# Side-chain replacements in a minibinder against a bacterial tRNA methyltransferase

The site on bacterial tRNA (Cmo5U34)-methyltransferase posed a problem of mixed chemistry. Aromatic and aliphatic side chains lay among charged and hydroxyl-bearing ones, so a binder had to cover greasy surface while accommodating the polar groups beside it.

Target sequence: MNWMQPFTDPAMVADYAEGTPRRVPGFADLHRMTMLLLAERAPEAAEILVVGAGGGLELKALTELQPRWRFVGVDPSAEMLGLARRILGPLQSRIALQQGYVDTAPAGPFDGATCLLTLHFLAKDERLRTLREIRQRLKPGAPLVVAHHSYPENSNPARWLARSVAFASGSTADIAQASASATTMTERLSILSAREDEAILREAGFSEVALFYAGFSFRGWVAIE

Starting minibinder, 63 residues: MDLIEDLEDLLDKFEKNNDKEILEKLLKEVREKIKKHFKDEDFWYLGKFFYSLVYKIEQRIKK

A model of the two together, with the target as the first chain:
């Protein structure tokens, strides 16, 4: 059973827990805004679906901010979920972690859902399918909150990603490396313009799509089932 | 070999193989590349591709 999870290594746990907040501008604020947007429509004792649960930093934040909420977190990586169990500890009494993509998640219906720092890994067709699978698991009128790499319409995505990489490093001495990393990211990730991100949410069947967060290349939207 | 070269090599091997013993060796190789790269700055941005590949290999082995 535990096969060695490389993610049970304390050094890896510490690197993840410290490194992610450094890279996302206003990371804690993103989680607090996400909670508030969900809370506008979710009941006091809500059940929330978290897609792309990763190493559990979002789950930790949401669970601590809303003590009566319960969560189902899904992620295909057993490694990341192993890290999440270490980070979440006793908070797991209110969190069910499941390995897989959203199509294997419980039917719900859920009072709200999130998909943070995840969709930019999925090609357009898979992104649309993922959004539709989330919608099917939501109660009518329930909110979805997403955030991931994007860029303003009529601008250069590589330039926006370079700003995010430079933000994470904090050093102008790394300008060449930041530009190289950004070029790699635009070639490997599925980064959509802001207009395209809004359009795919509507195509999936969500309404009331609104931008609530922007931190260089990171952009976040709320949408309603 | 840098992170991108490793990832592309692993993806190519996955696309070309369905044999269980080969896939089990590939799975070990992917996990070793995760350990090799996880402190690399690019890994924070691209590492999910490695984790997804682990999952896909495991699903194919179960078939």

All structures and effects on binding were computed, and none was measured. Each mutant was made from and compared with the template, meaning the best design up to that point.

## 1. Lys35Trp/Lys48Leu

Binder Lys35, in helix 2, grazed target Pro6, while Lys48, in helix 3, hydrogen-bonded to target Thr118 and lay against Phe121. Replacing them with tryptophan and leucine was predicted to diminish binding greatly.

Trp35 covered target Gln5 and Pro6, and Leu48 still met target Phe121 but lacked the hydrogen bond. That loss may have mattered, although the two replacements could not be judged separately.

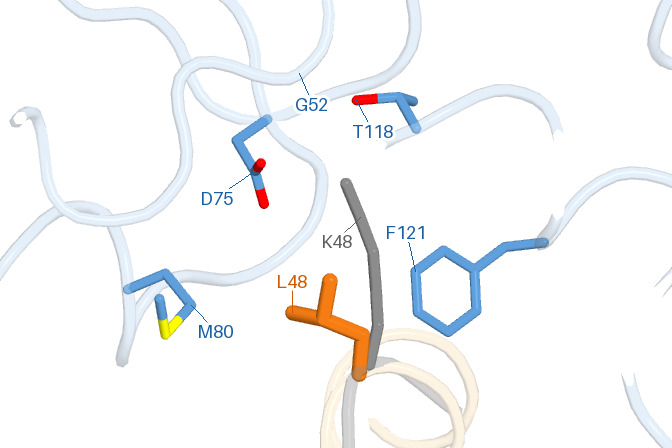
Lys48Leu near target Thr118 and Phe121, with the old side chain gray, the new one orange and target residues blue. The close-ups each come from a single predicted structure, whose polar contacts are dashed; only those that persist from model to model count as bonds in the text.

## 2. Tyr55Gly

Glycine replaced Tyr55, a helix 3 residue that rested on target Pro76, Gln99, Gly100 and Tyr101. Computed binding went down sharply.

Gly55 could not be placed reliably against the target. Removing the ring probably uncovered this patch, and glycine's flexibility may also have loosened the helix.

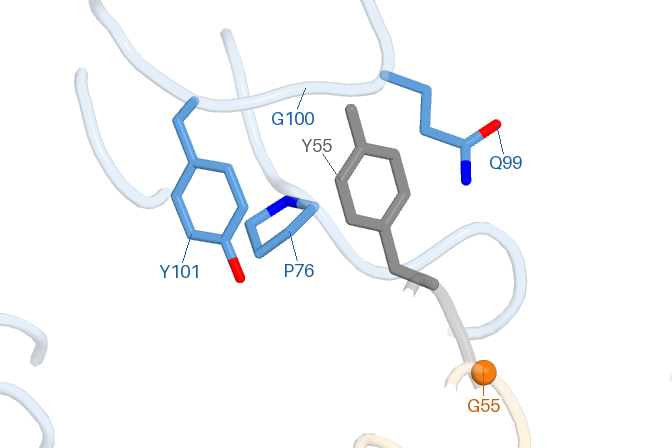
Tyr55Gly with target Pro76, Gln99, Gly100 and Tyr101.

## 3. Asp42Leu

In the loop before helix 3, binder Asp42 formed a hydrogen bond to target Ser181. With leucine there, predicted binding was stronger, and this mutant became the template.

Leu42 only brushed target Ser181, Thr184 and Met185. The benefit therefore seemed to come less from new packing than from removing a carboxylate, which is costly to strip of water beside a partly nonpolar surface.

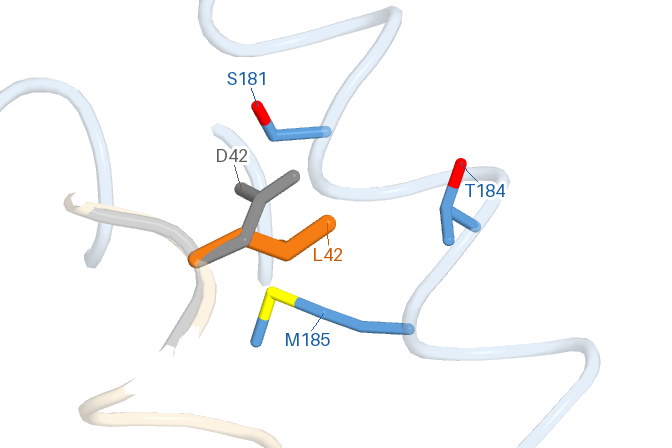
Asp42Leu with target Ser181, Thr184 and Met185.

## 4. Glu8Asp/Ser52Asp

Aspartate replaced both Glu8, a helix 1 residue without a steady target partner, and Ser52, a helix 3 residue in light contact with target Pro76 and Tyr101. The modelled interface improved, and both replacements were carried forward.

Asp8 formed a salt bridge with target Arg188. Asp52 hydrogen-bonded to target Tyr101, despite approaching the like charge of target Asp75. Binder Leu42 and Leu46 also gained packing, while Ile34 lost some. Either new polar interaction could have contributed, and neither was tested alone.

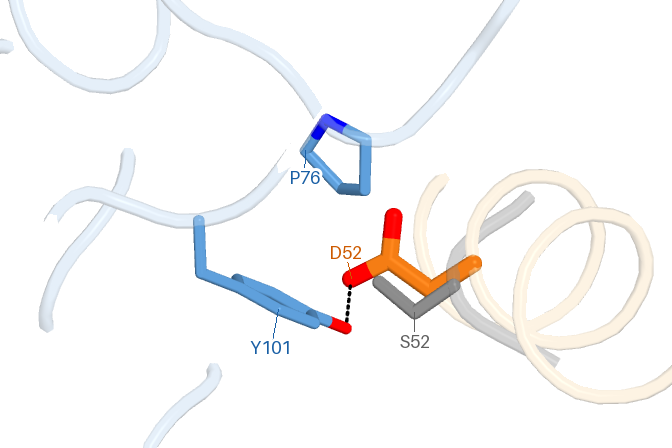
Ser52Asp with target Pro76 and Tyr101.

## 5. Tyr55Phe

This replacement removed the hydroxyl from the binder ring that covered target Pro76 and Gln99 through Tyr101. Predicted binding was essentially unchanged, so tyrosine stayed.

Phe55 covered the same residues, suggesting that the ring did most of the work. The hydrogen bond from binder Asp52 to target Tyr101 disappeared without evident cost.

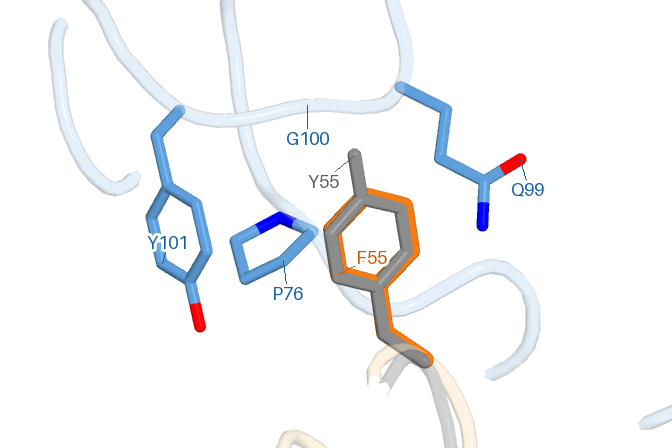
Tyr55Phe with target Pro76, Gln99, Gly100 and Tyr101.

## 6. Lys48Ile

In this template, binder Lys48 leaned against target Phe121. Isoleucine in its place was computed to be unfavorable.

Ile48 kept that contact, but binder Leu42 left target Thr184 and binder Asp52 moved away from target Asp75. The lysine's positive charge may have suited this acidic neighborhood in a way that a hydrocarbon could not.

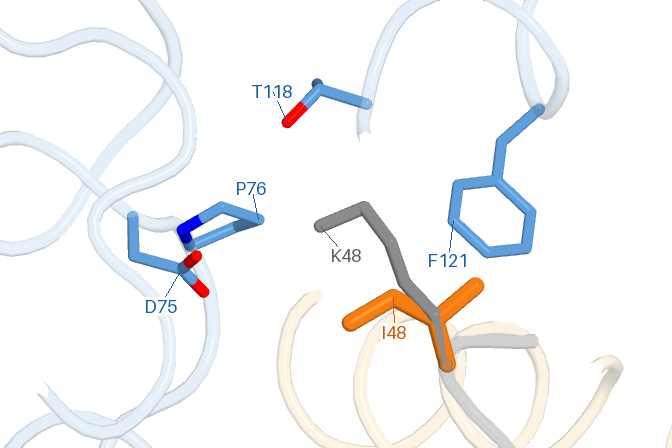
Lys48Ile with target Asp75, Pro76, Thr118 and Phe121.

## 7. Leu7Tyr

Leu7, in binder helix 1, lay just within reach of target Arg188. Exchanging it for tyrosine left computed binding about level, and leucine was retained.

The larger ring still only skimmed that arginine, suggesting a peripheral position. Binder Asp52 lost both its hydrogen bond to target Tyr101 and its proximity to target Asp75.

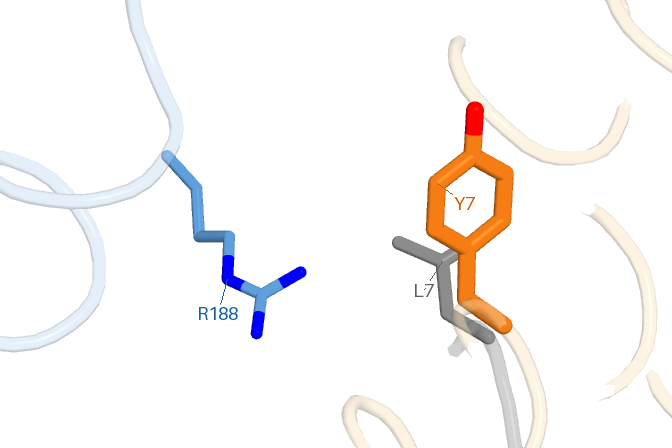
Leu7Tyr with target Arg188.

## 8. Glu41His

Histidine replaced the binder's loop residue Glu41, which had a salt bridge with target Arg23. The modelled interface neither improved nor deteriorated, and the template stood.

His41 instead met target Gln177 and hydrogen-bonded to Ser181, while binder Leu42 lost contact with target Thr184. The gains and losses apparently balanced.

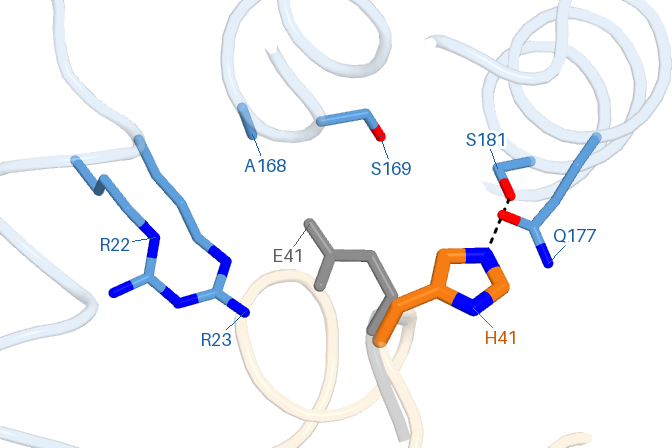
Glu41His with target Arg23, Gln177 and Ser181.

## 9. Leu42Phe

Binder Leu42 sat against target Ser181 and Thr184. Phenylalanine there made no appreciable difference to predicted binding and was not adopted.

The ring reached target Val165 and kept Ser181 but gave up Thr184. Extra hydrophobic bulk seemed merely to trade one contact for another.

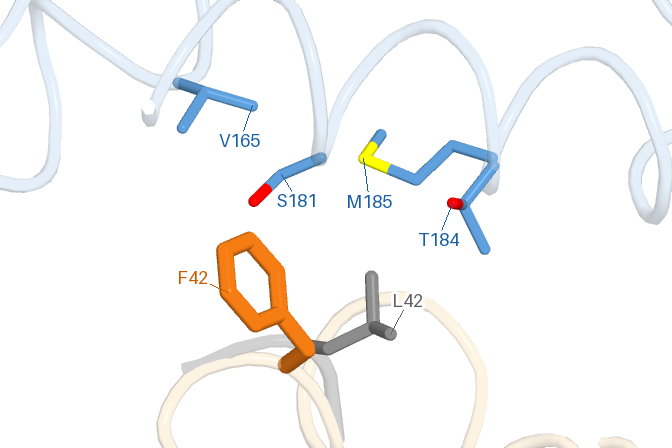
Leu42Phe with target Val165, Ser181, Thr184 and Met185.

## 10. Tyr55Gln

Glutamine took the place of the binder tyrosine spanning target Pro76, Gln99, Gly100 and Tyr101. Predicted binding was weaker.

Of those partners, Gln55 retained only Pro76. Binder Asp52 also lost its hydrogen bond, and binder Glu58 approached the like-charged target Glu79. Together with the glycine and phenylalanine mutants, this suggested that the patch needed a broad aromatic face.

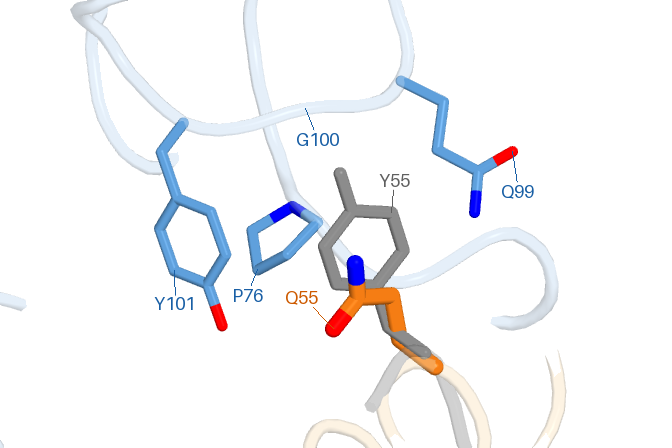
Tyr55Gln with target Pro76, Gln99, Gly100 and Tyr101.

## 11. Leu42Tyr

The binder's loop leucine, in contact with target Ser181 and Thr184, was changed to tyrosine. This replacement was predicted to boost binding and entered the template.

Tyr42 lay against target Val165, Ser181 and Met185 and hydrogen-bonded to Ser181. Binder helix 2 gained contacts with target Trp3, Pro6 and Phe7, while some packing at target Arg188 and Glu79 was lost. Because phenylalanine had brought no gain, the hydroxyl was the likely difference. Tyrosine offered both nonpolar surface and hydrogen bonding, without aspartate's charge.

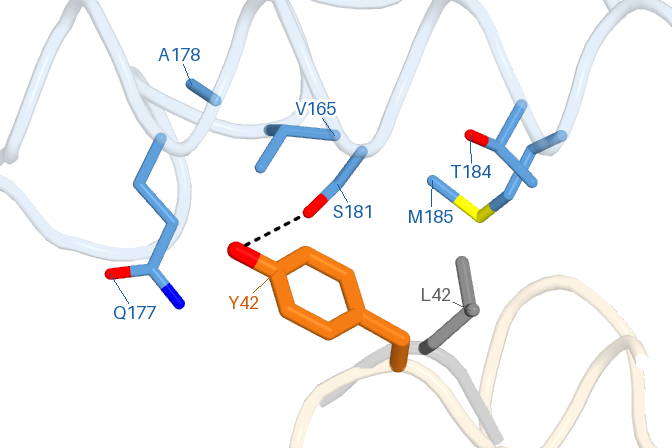
Leu42Tyr with target Val165, Ser181, Thr184 and Met185.

## 12. Ile4Ala

Ile4, which touched target Thr184 from binder helix 1, was shortened to alanine. Computed binding held steady, and the template kept isoleucine.

Ala4 met target Arg188, and binder Met1 settled onto target Ser181 and Thr184, perhaps compensating. Binder Tyr42 lost its hydrogen bond, so that bond alone might not have explained tyrosine's advantage.

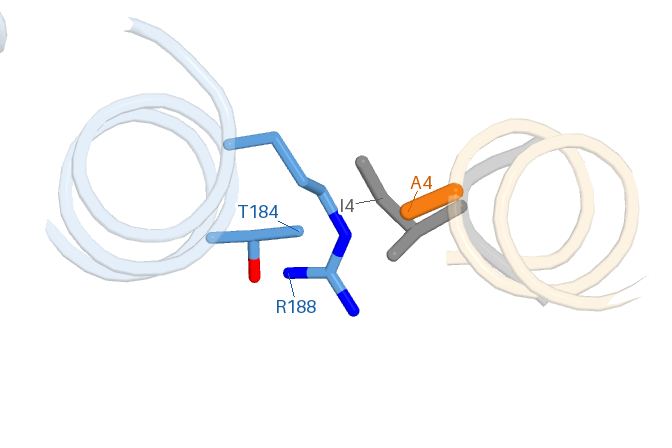
Ile4Ala with target Thr184 and Arg188.

## 13. Phe38Ile

In binder helix 2, Phe38 rested on target Pro6 and Met12. Its replacement by isoleucine was computed to be neutral and was not kept.

Ile38 contacted target Phe7 and Met12, while binder Ile34 and Lys35 lost their respective contacts with target Phe7 and Trp3. This hydrophobic patch appeared to accept more than one packing arrangement.

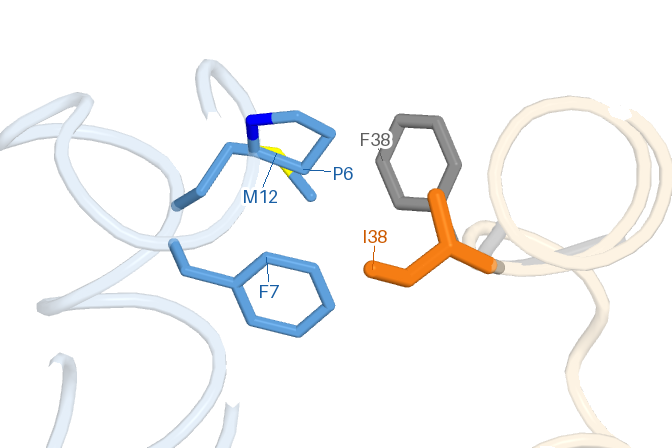
Phe38Ile with target Pro6, Phe7 and Met12.

## 14. Lys39Leu/Lys48Thr

The binder's loop residue Lys39 grazed target Met12, and its Lys48 now formed a salt bridge with target Asp75 as well as touching Phe121. With leucine and threonine in their respective places, the modelled interface deteriorated.

Leu39 made firmer contact with target Met12, whereas Thr48 kept target Phe121 but had no salt bridge. The missing charge pair was a plausible cause, though this mutant alone could not establish it.

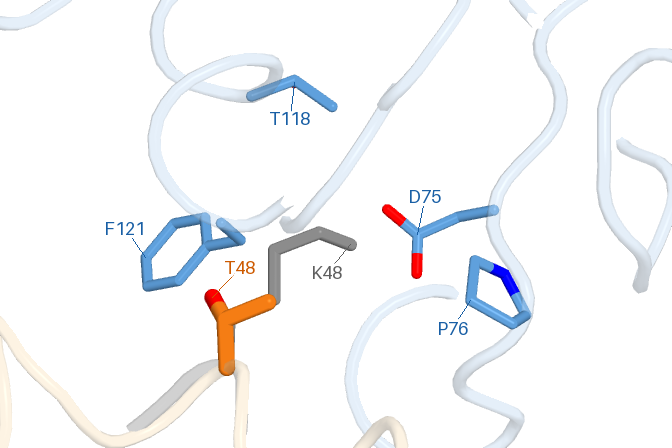
Lys48Thr in the double mutant, with target Asp75 and Phe121.

## 15. Tyr45Ser/Asp52Val

Two helix 3 residues were replaced by serine and valine: Tyr45, which lay against target Arg23, Val165 and Met185, and Asp52, which touched target Pro76 near Asp75. Predicted binding was far weaker.

Neither new residue could be positioned with confidence, so no contacts explained the result. Loss of the large ring was a possible cause, as was valine's poor fit in helices.

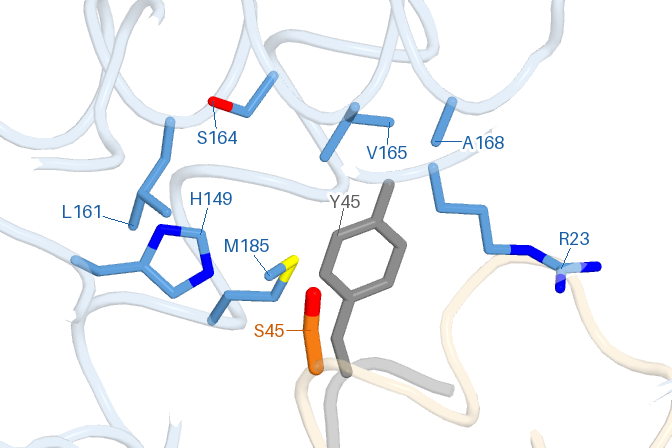
Tyr45Ser with target Arg23, Val165 and Met185.

## 16. Lys48Thr

Threonine alone replaced the binder lysine that paired with target Asp75 and leaned on Phe121. Computed binding went down.

Thr48 again preserved the packing without the salt bridge, so this replacement could have accounted for the outcome of mutant 14. Leucine, isoleucine and threonine had all reached target Phe121, which pointed to lysine's charged tip as the missing feature.

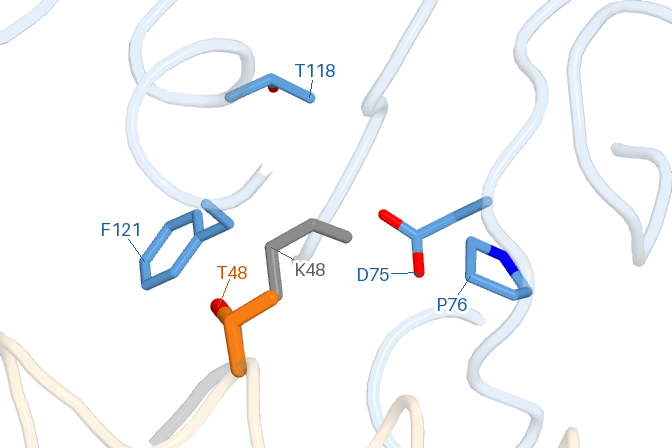
Lys48Thr with target Asp75, Pro76, Thr118 and Phe121.

## 17. Phe38Trp

Binder Phe38, on target Pro6 and Met12, was enlarged to tryptophan. Predicted binding stayed about the same, and phenylalanine was retained.

Trp38 had the same partners, while binder Lys35 left target Trp3 and binder Ile4 reached target Arg188. As with isoleucine, hydrophobic character seemed to matter more here than exact shape.

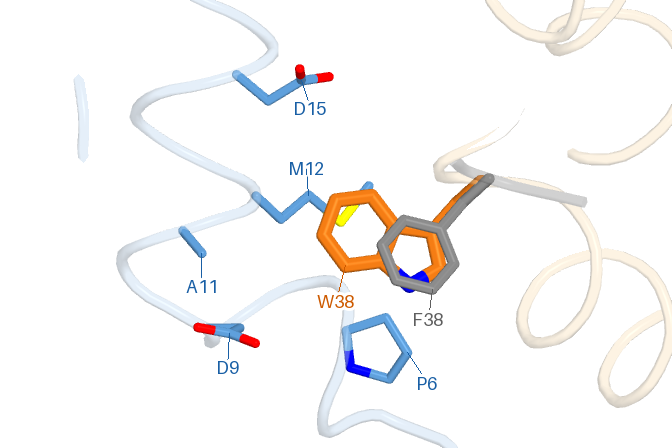
Phe38Trp with target Pro6 and Met12.

## The final design and the target's preferences

Mutant 11 was the best design overall. It differed from the start by Glu8Asp/Asp42Tyr/Ser52Asp, had far stronger predicted binding, and formed a confidently modelled interface.

Final sequence: MDLIEDLDDLLDKFEKNNDKEILEKLLKEVREKIKKHFKDEYFWYLGKFFYDLVYKIEQRIKK

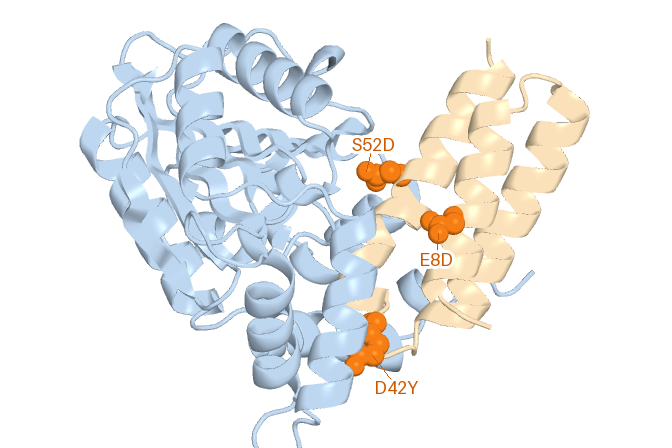
The final complex, with the target pale blue, the binder pale orange and side chains differing from the start as orange spheres.

Binder helix 3 carried most of the modelled interface. The predictions favored an aromatic ring at position 55, either tyrosine or phenylalanine, and lysine at 48, beside target Asp75 and Phe121. Binder Trp44, Tyr45, Leu46, Phe49 and Tyr51 supplied further packing, although none was replaced on its own.

In the preceding loop, the predictions favored an uncharged residue at 42, with tyrosine ahead of leucine and phenylalanine. Aspartates at binder positions 8 and 52 were favored as a pair, the former bridging to target Arg188. Position 38 accepted differently shaped hydrophobic side chains, and positions 4, 7 and 41 tolerated the one replacement tried at each.

The computed results argued against losing the ring at 55, placing a neutral side chain at 48, returning to aspartate at 42, or combining serine at 45 with valine at 52.